# Antibody replacements at the BRCT domain of human microcephalin

This site on the BRCT domain of human microcephalin posed a problem of mixed chemistry. Aromatic and aliphatic side chains lay among glutamines, serines and charged residues, spread over helices, strands and loops. A binder covering such a surface has to bury the nonpolar parts while compensating the polar groups for the water they lose.

Target sequence: MAAPILKDVVAYVEVWSSNGTENYSKTFTTQLVDMGAKVSKTFNKQVTHVIFKDGYQSTWDKAQKRGVKLVSVLWVEKCRTAGAHIDESLFPA

Starting antibody Fv: VH: EVQLVQSGAEVKKPGESLKISCKGSGYNFAKYYIGWVRQMPGKGLEWMGIIDPHESDTRYSPSFQGQVTISADKSITTAYLQWSSLKASDTAMYYCARVKMTYSRNLFDLWGQGTLVTVSS VL: DIVMTQTPLSSPVTLGQPASISCRSSQSLLHSYGKQALSWLQQRPGQPPRLLIYEASARASGVPDRFSGSGAGTDFTLKISRVEAEDVGVYYCMQSLKEPPTFGGGTKVEIK

Predicted starting complex, target first:
Amino acid sequence: MAAPILKDVVAYVEVWSSNGTENYSKTFTTQLVDMGAKVSKTFNKQVTHVIFKDGYQSTWDKAQKRGVKLVSVLWVEKCRTAGAHIDESLFPA
Amino acid sequence: EVQLVQSGAEVKKPGESLKISCKGSGYNFAKYYIGWVRQMPGKGLEWMGIIDPHESDTRYSPSFQGQVTISADKSITTAYLQWSSLKASDTAMYYCARVKMTYSRNLFDLWGQGTLVTVSS
Amino acid sequence: DIVMTQTPLSSPVTLGQPASISCRSSQSLLHSYGKQALSWLQQRPGQPPRLLIYEASARASGVPDRFSGSGAGTDFTLKISRVEAEDVGVYYCMQSLKEPPTFGGGTKVEIK
């Protein structure tokens, strides 16, 4: 088994196309789980990371107020290609 | 095309009610907040308040709390600003704007064309 | 509320010459994530406001590179490197660090 580079991550994923017609959250969920993250279906108190693109502004606002890491989809891709837990601050949502 | 289209100009008398609209199109309306901004004749810009159309959560500037009502109907992608009893001092241009949250918060990246409200006897 | 003070109130400029607009806030606009919560808006005559600059220095989509923003903390500047006729209008700074967001009083740029 590959090393679980995101083993301490509890993610909530809200990734949509810009026009709102396609929900890409499942694709990123699969990638995050493959890297050892847990993915929550709800934005609960256990969530450490929100993966965000064109999601609900209330989700963004709540994550910001709680101090949860708000990251772009590029953070997920960079973690995957590097095989390492990349600094979240390099890829803010 | 992504746009906010506001209802037409209004000429009203003091004491009358009014509800003006701001219709969003070309994007997922419920995902973004809508803010309202007043511009009195020859003056600058004033933030009036903001609504989350998804959760119907509304917040007002202290200067406008109790003076207006902000609402939205996400099923028709429309936000509203309304007065129960207009005053002559309500004469102004009113803009709606889409609010996109960033690390700098409240980014007003899309503006409606404005609705001129004239209140005179 | 955060008070935003703009200077000058009016900036008459010869075509092709630079313009510089100052905005000062009553408290730092630095967000805990390291971004400045300061935007610049342009309002051409008879038009709604248009976002020019966000995060103090980032140009919004479609904004020409003759517009540049700088500054941090409490002092911010908008510069137009070579003023064109289409740049006539009123420019506002706006803080979005704390609610309510507040605007500067505006600076009118006009051709002399």
């Amino acid at each position: 088994m590959a090393a679980p580079i995101l083993k301490d991550v509890v993610a909530y994923v809200e990734v949509w196309s810009s026009n709102g017609t396609e929900n890409y959250s499942k694709t990123f969920t699969t990638q995050l789980v493959d890297m050892g993250a847990k993915v929550s279906k709800t934005f609960n108190k256990q969530v450490t990371h929100v993966i965000f693109k064109d999601g609900y502004q209330s989700t963004w606002d709540k994550a910001q107020k709680r101090g949860v890491k708000l990251v772009s989809v590029l953070w997920v891709e960079k973690c995957r290609t590097a095989g390492a837990h990349i600094d979240e601050s390099l890829f803010p949502a | 095309e992504v746009q906010l289209v506001q209802s037409g100009a209004e000429v009203k008398k003091p004491g009358e009610s009014l509800k003006i609209s701001c219709k969003g199109s070309g994007y997922n309306f419920a995902k973004y907040y809508i803010g309202w901004v007043r511009q009195m004749p020859g003056k600058g810009l004033e933030w009036m308040g903001i609504i989350d159309p998804h959760e119907s959560d509304t917040r007002y500037s202290p200067s406008f709390q109790g003076q207006v009502t902000i609402s939205a109907d996400k099923s028709i992608t429309t936000a509203y600003l309304q007065w129960s009893s207009l005053k002559a001092s309500d004469t102004a241009m009113y803009y709606c704007a889409r609010v996109k949250m960033t690390y700098s918060r409240n980014l007003f990246d899309l503006w409606g064309q404005g609705t001129l409200v004239t209140v005179s006897s | 509320d955060i008070v935003m003070t703009q200077t000058p109130l009016s900036s008459p400029v010869t075509l092709g010459q630079p313009a510089s607009i100052s905005c000062r806030s009553s408290q730092s606009l630095l967000h805990s994530y390291g971004k400045q919560a300061l935007s610049w808006l342009q309002q051409r005559p008879g038009q709604p406001p248009r976002l020019l600059i966000y995060e103090a220095s980032a140009r919004a989509s479609g904004v020409p590179d003759r517009f540049s923003g700088s500054g941090a903390g409490t002092d911010f500047t908008l510069k137009i490197s070579r003023v064109e006729a289409e740049d006539v209008g009123v420019y506002y700074c706006m803080q979005s660090l704390k609610e309510p967001p507040t605007f500067g009083g505006g600076t009118k740029v006009e051709i002399k």

All structures and effects described here came from computation, not from laboratory measurement. Residues are numbered sequentially along each chain, without an antibody numbering scheme. Antibody residues are labelled heavy or light, and residues with neither label belong to the target.

In the starting model, heavy K31 lay against target W16, G55 and Y56 and shared a main-chain hydrogen bond with Q57. Heavy Y32 and heavy Y33 also touched Q57, heavy H54 rested on Y56, and heavy E55 formed a salt bridge with K62. From CDR-H3, heavy M101 reached Q57, W60 and D61, while heavy Y103 met W60, L70 and P92. Light Y33 touched Q64. A script made each variant from the current lead, beginning with this design.

## 1. Heavy D52N

Heavy D52N left predicted binding about the same. This CDR-H2 residue only grazed target S58, whether as a charged aspartate or a neutral asparagine, which suggested that its charge mattered little. Elsewhere, heavy Y103 gained packing on L70 and A93, while heavy Y32 and heavy M101 lost some of theirs. The replacement was not kept.

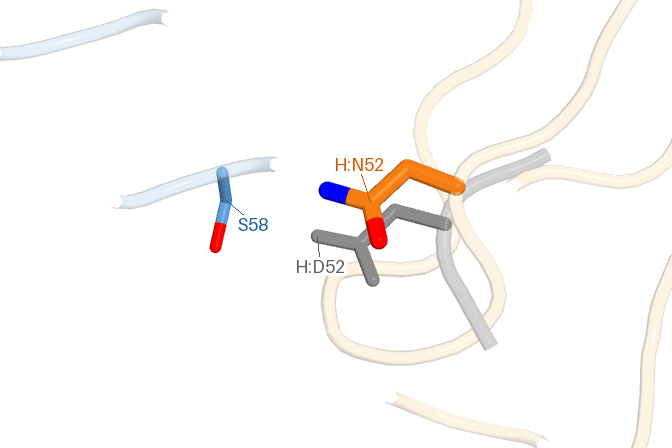
Heavy D52N beside target S58, with the old side chain in gray, the new one in orange and the target in blue. Here and below, any dashes link polar atoms that lie close in one sampled model; only those that persist from model to model count as bonds in the text.

## 2. Heavy V99T/M101P

The CDR-H3 pair heavy V99T/M101P performed on a par with the current lead in silico. Threonine, like valine, made only marginal contact with target Q57. Proline has no backbone NH to donate, and it lost methionine's main-chain hydrogen bond to Q57. Its ring sat against F52 and W60, where methionine had covered Q57, W60 and D61.

New backbone hydrogen bonds ran from heavy T102 to W60 and from heavy Y103 to Q64, but packing on P92 and Q64 was lost. Gains and losses may have cancelled, and the starting design stayed in place.

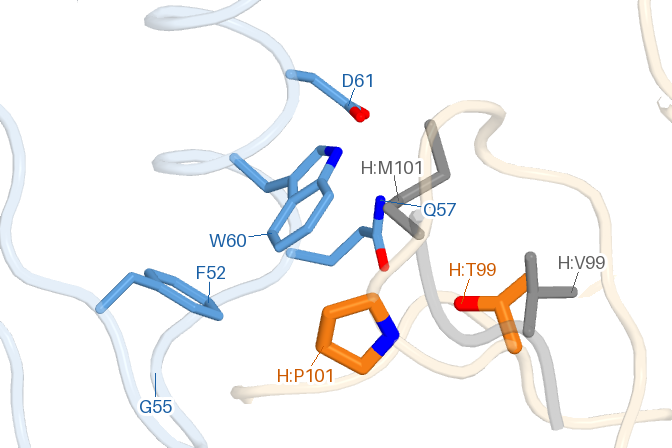
Heavy V99T/M101P with target F52, G55, Q57, W60 and D61.

## 3. Heavy A30G

No real change in binding was predicted for heavy A30G. The CDR-H1 alanine had only brushed target Y56, and glycine did likewise, so the methyl group appeared dispensable. Heavy Y33 gained a hydrogen bond to the Q57 backbone, while heavy Y32 and heavy Y103 lost packing on Q57 and W60, respectively. Alanine was retained.

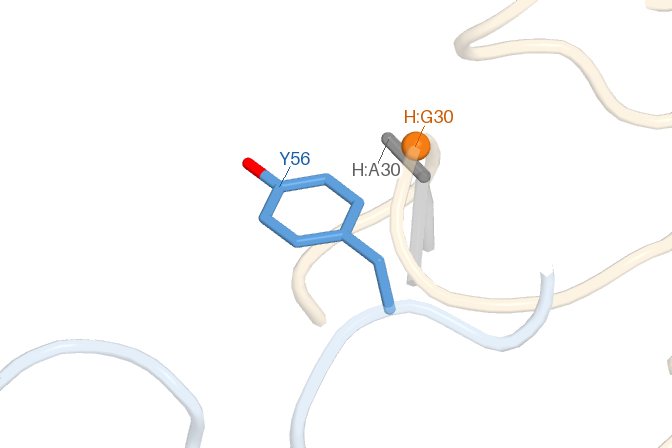
Heavy A30G next to target Y56.

## 4. Heavy N28S/M101P/T102S

Heavy N28S/M101P/T102S was expected to bind about as well as the current lead. Beforehand, heavy N28 in CDR-H1 had skimmed target N19 and G20, and heavy T102 had skimmed W60. Only heavy M101 had been closely engaged. The variant could not be placed reliably on the target, so its contacts offered no explanation, and it was set aside.

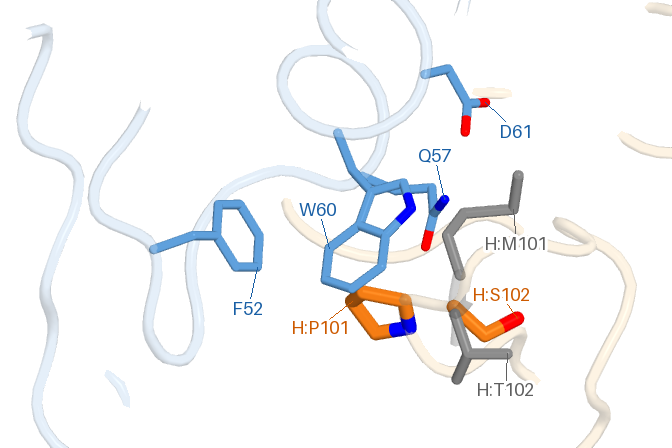
Heavy M101P/T102S with target F52, Q57, W60 and D61.

## 5. Heavy M101P

On its own, heavy M101P neither outperformed nor underperformed the current lead in silico. It exchanged the flexible methionine that had spanned target Q57, W60 and D61 for a compact ring that restricts the backbone. The modelled binding arrangement was again uncertain, leaving it unclear what, if anything, made up for those contacts. Methionine stayed.

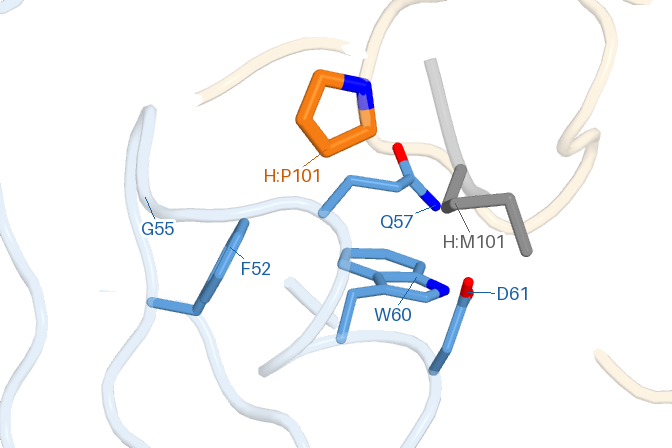
Heavy M101P among target F52, G55, Q57, W60 and D61.

## 6. Light Q36N

Light Q36N made no appreciable difference to predicted binding. Neither the glutamine nor the shorter asparagine at this CDR-L1 position held a steady contact with the target. Further off, heavy R59 gained a salt bridge with D61 and heavy Y33 bonded to the backbones of Q57 and S58, while heavy M101 lost its hydrogen bond and light Y33 left Q64. The replacement was not carried forward.

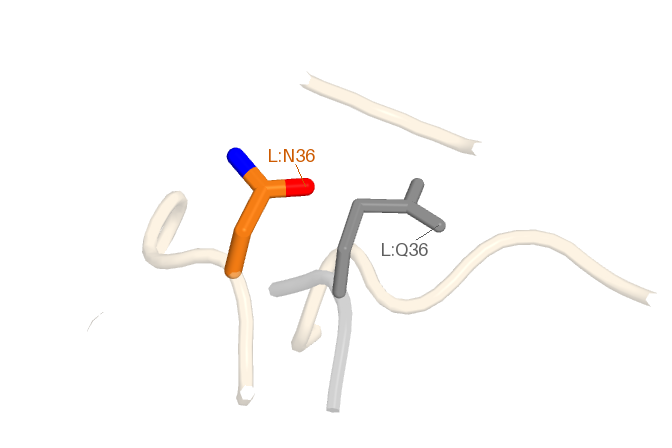
Light Q36N, with no target residue near enough to be drawn.

## 7. Heavy Y103W

Heavy Y103W was predicted to boost binding. Tyrosine at this CDR-H3 position had rested on target W60 and P92 and hydrogen-bonded to the L70 backbone. Tryptophan kept W60 and P92, extended its packing to Q64 and L70, and bonded to the backbone of A93 instead.

The larger indole probably covered this mostly nonpolar patch more fully while still offering a hydrogen-bond donor. Although heavy M101 lost its packing on Q57 and light Y33 its packing on Q64, the variant became the current lead.

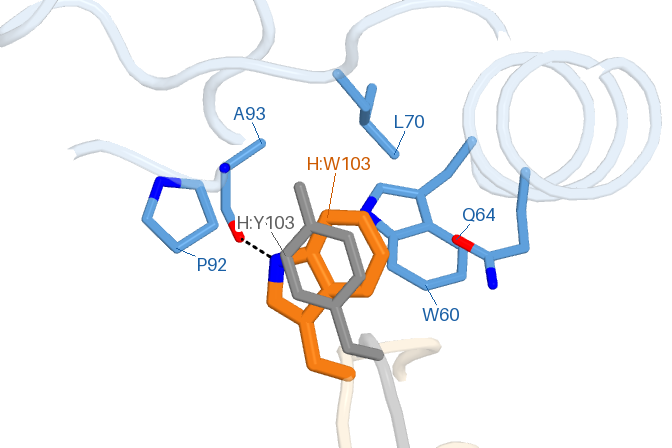
Heavy Y103W with target W60, Q64, L70, P92 and A93.

## 8. Heavy A30L/H54Y/M101L

Heavy A30L/H54Y/M101L underperformed the current lead in silico. The larger heavy L30 still only grazed target Y56, and heavy Y54 lay against Y56 as histidine had. Heavy L101 touched Q57, W60 and D61 and made a backbone hydrogen bond to Q57, whereas methionine in the current lead had packed only against W60.

Heavy W103 lost its contact with Q64, but heavy N28 and heavy R105 gained hydrogen bonds. The contacts therefore did not readily explain the decline, and no single replacement could be blamed. All three were dropped.

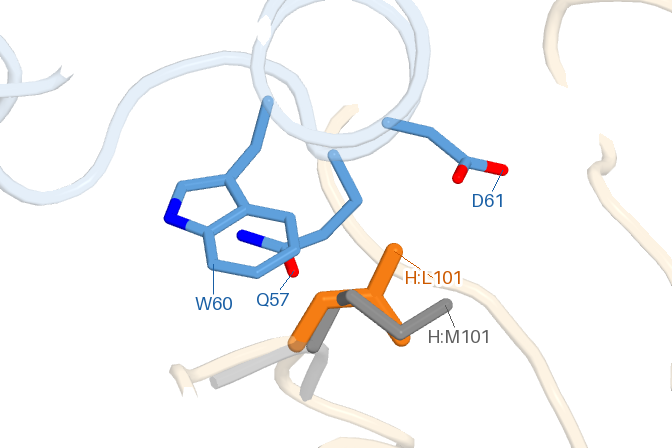
Heavy M101L with target Q57, W60 and D61.

## 9. Light S32I

With light S32I, the antibody was expected to be a stronger binder. Neither serine nor isoleucine at this CDR-L1 position made lasting contact with the target, but the neighbouring light Y33 gained packing on P92, which heavy W103 also touched. The bulkier, branched side chain may have acted indirectly by positioning that tyrosine. Light S32I joined heavy Y103W in the current lead.

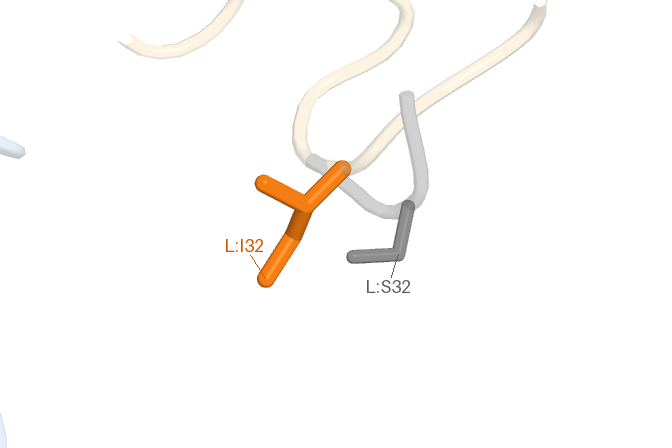
Light S32I, with no target residue within drawing range.

## 10. Heavy M101P

In this background, heavy M101P was predicted to diminish binding sharply. Methionine had supplied a backbone hydrogen bond to target Q57 and packing against W60, and no dependable pose emerged with proline. Losing the backbone donor or stiffening the loop could have contributed. However, the same replacement had been neutral in the starting design, so any such cost seemed to depend on the surrounding sequence. The variant was discarded.

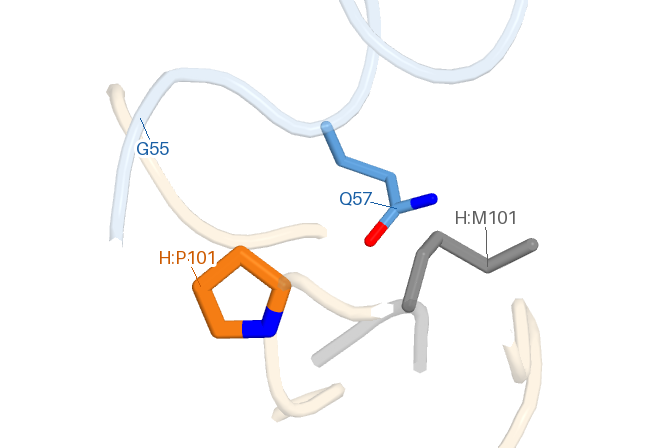
Heavy M101P near target G55 and Q57, with the old binder laid onto the new pose.

## 11. Heavy W103G

Heavy W103G was expected to give a weaker binder. Removing the indole abolished its packing on target W60, Q64, L70 and P92, along with the hydrogen bond to A93. Glycine was left in faint contact with W60 and A93. New interactions of heavy Y32 with D54 and heavy Y33 with D61 evidently did not compensate. Together with variant 7, this suggested that the patch rewarded a broad aromatic surface, and tryptophan was retained.

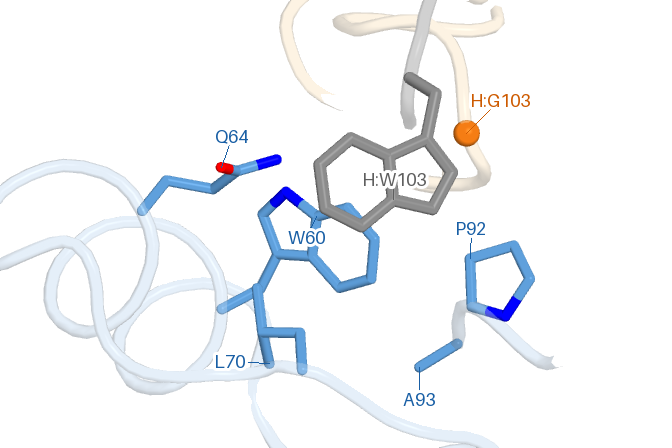
Heavy W103G with target W60, Q64, L70, P92 and A93.

## 12. Light A60F

Predicted binding was essentially unchanged by light A60F. This CDR-L2 position had no persistent target contact as alanine or as phenylalanine, so the added ring apparently found nothing on the target to cover. Heavy Y33 picked up contacts with Q57 and D61, while heavy M101 lost its backbone bond to Q57. The current lead stood.

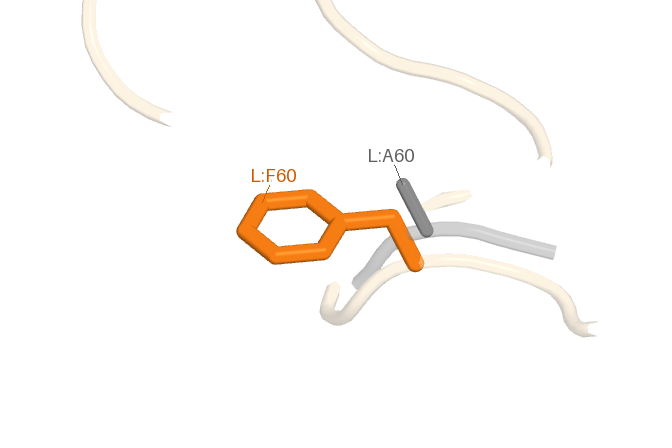
Light A60F, with no target residue close enough to appear.

## 13. Heavy V99T/M101P/R105G

Heavy V99T/M101P/R105G outperformed the current lead in silico by a wide margin. Heavy T99, similar in shape to valine but bearing a hydroxyl, hydrogen-bonded to target Q57, which valine had scarcely reached. Heavy P101 gave up methionine's backbone bond to Q57 but nestled against both Q57 and W60. Heavy G105 lost arginine's hydrogen bond to Q64 and had no steady target contact.

Outside CDR-H3, heavy Y33 bonded to Q57 through its backbone and gained packing and a hydrogen bond with D61. Heavy R59 no longer sat close to the like-charged K65, and heavy Y32 lost its packing on Q57.

Proline alone had fared far worse in this same background, so its companions mattered. Plausibly, threonine gave Q57 a substitute partner while glycine let the loop accommodate the rigid ring, although no variant isolated either role. All three replacements entered the current lead.

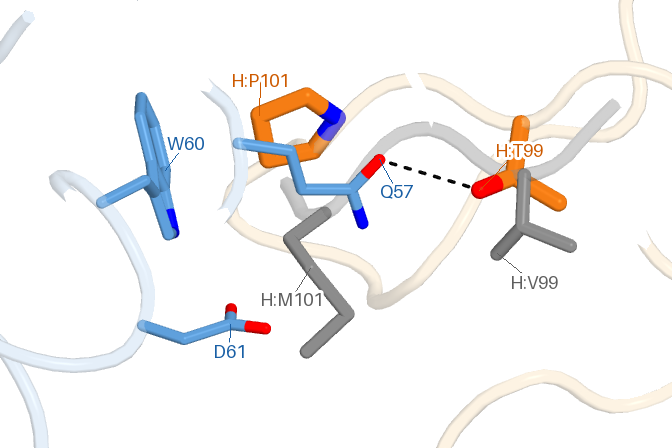
Heavy V99T/M101P with target Q57, W60 and D61.

## 14. Heavy P101N

Heavy P101N was predicted to diminish binding. Asparagine kept the packing on target Q57 and W60, restored the backbone hydrogen bond to Q57 and added a bond to D61. However, heavy T99 traded its side-chain bond to Q57 for a backbone one, and heavy Y33 lost both its backbone bond to Q57 and its packing on S58. In this loop, proline may have helped by holding its neighbours in a favourable arrangement. It was kept.

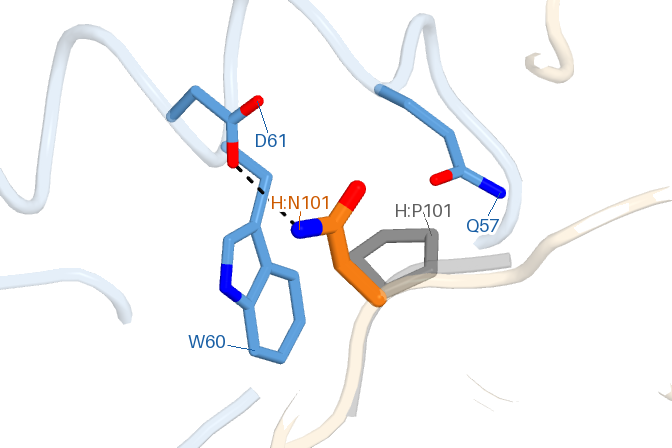
Heavy P101N beside target Q57, W60 and D61.

## 15. Heavy P101Q

Heavy P101Q also underperformed in silico. Glutamine bonded to target Q57 through its backbone, hydrogen-bonded to D61 and lay against W60 and D61, but it lacked proline's packing on Q57. Heavy T99 and heavy Y33 lost the same contacts as with asparagine. The repetition supported the inference that the network around Q57 was worth more than extra hydrogen bonds from heavy position 101. The current lead was unchanged.

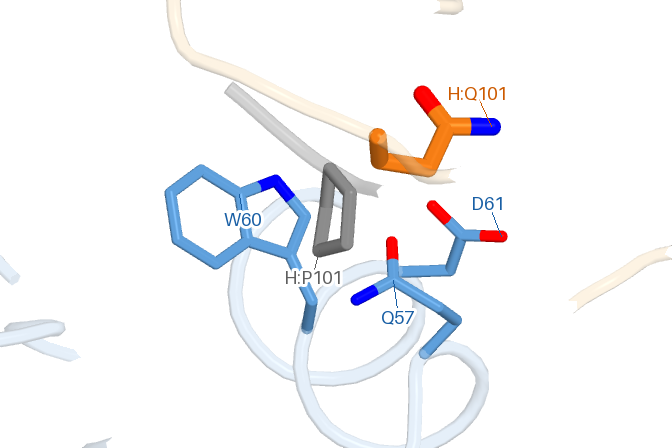
Heavy P101Q beside target Q57, W60 and D61.

## 16. Heavy Y32R/light L97I

The variant carrying heavy Y32R/light L97I was expected to be a stronger binder. In the current lead, heavy Y32 in CDR-H1 had only brushed target D54 and Q57, and arginine brushed Q57 alone, with no salt bridge seen. Light position 97, in CDR-L3, made no steady target contact with either side chain. The contacts did not account for the gain, and neither replacement could be credited separately. Both were carried forward.

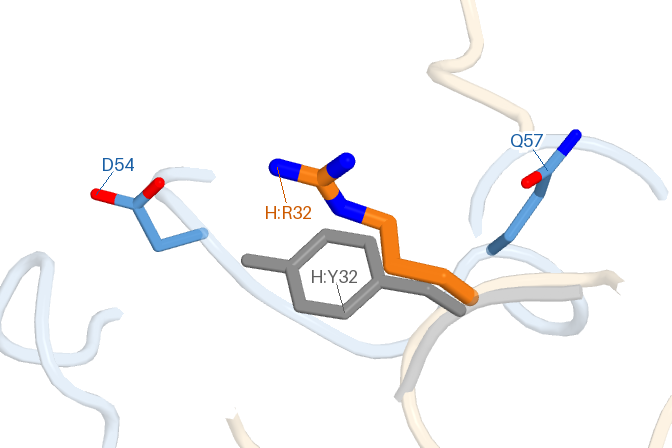
Heavy Y32R with target D54 and Q57.

## The final design

Variant 16 was the best overall and far outperformed the starting antibody in silico, with a confidently modelled interface. It carried heavy Y32R/V99T/M101P/Y103W/R105G and light S32I/L97I.

Final sequence: VH: EVQLVQSGAEVKKPGESLKISCKGSGYNFAKRYIGWVRQMPGKGLEWMGIIDPHESDTRYSPSFQGQVTISADKSITTAYLQWSSLKASDTAMYYCARTKPTWSGNLFDLWGQGTLVTVSS VL: DIVMTQTPLSSPVTLGQPASISCRSSQSLLHIYGKQALSWLQQRPGQPPRLLIYEASARASGVPDRFSGSGAGTDFTLKISRVEAEDVGVYYCMQSIKEPPTFGGGTKVEIK

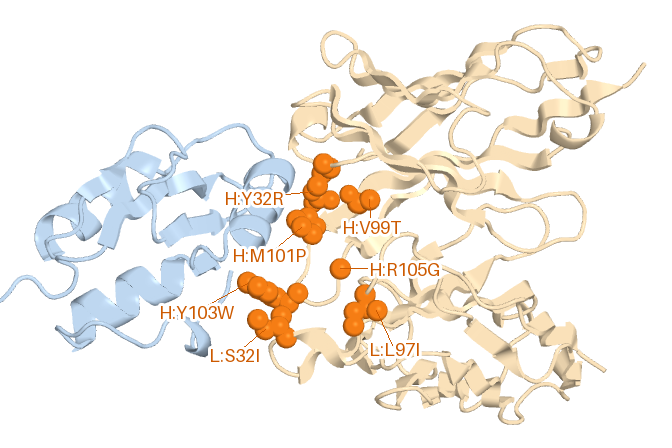
The whole final complex, with the target in pale blue, the antibody in pale orange and side chains that differ from the start as orange spheres.

## What the predictions favoured for this target

The predictions favoured a large aromatic residue at heavy 103 to cover target W60, Q64, L70 and P92. Tryptophan, which also bonded to the A93 backbone, did better than tyrosine or glycine. Light Y33 flanked this patch at S89 and P92, apparently helped by isoleucine at light 32.

They also favoured surrounding target Q57 with hydrogen-bond partners: the small polar side chains of heavy T99 and heavy N106, and the backbones of heavy K31 and heavy Y33. A compact proline at heavy 101 fitted against Q57 and W60, but it featured in a predicted gain only alongside heavy T99 and heavy G105.

The remaining contacts came from residues retained from the start, whose alternatives went largely untested. Heavy K31 stretched over W16, G55 and Y56, the ring of heavy H54 met Y56, heavy Y33 covered S58 and D61, and acidic heavy E55 paired with K62.

The predictions argued against stripping the side chain from heavy 103, introducing heavy P101 alone, or exchanging that proline for asparagine or glutamine in the remodelled loop. Added bulk at heavy 30 and heavy 54, tried only together with heavy M101L, also fared worse. Extra contacts from a replaced residue were an unreliable guide to predicted binding when its neighbours lost theirs.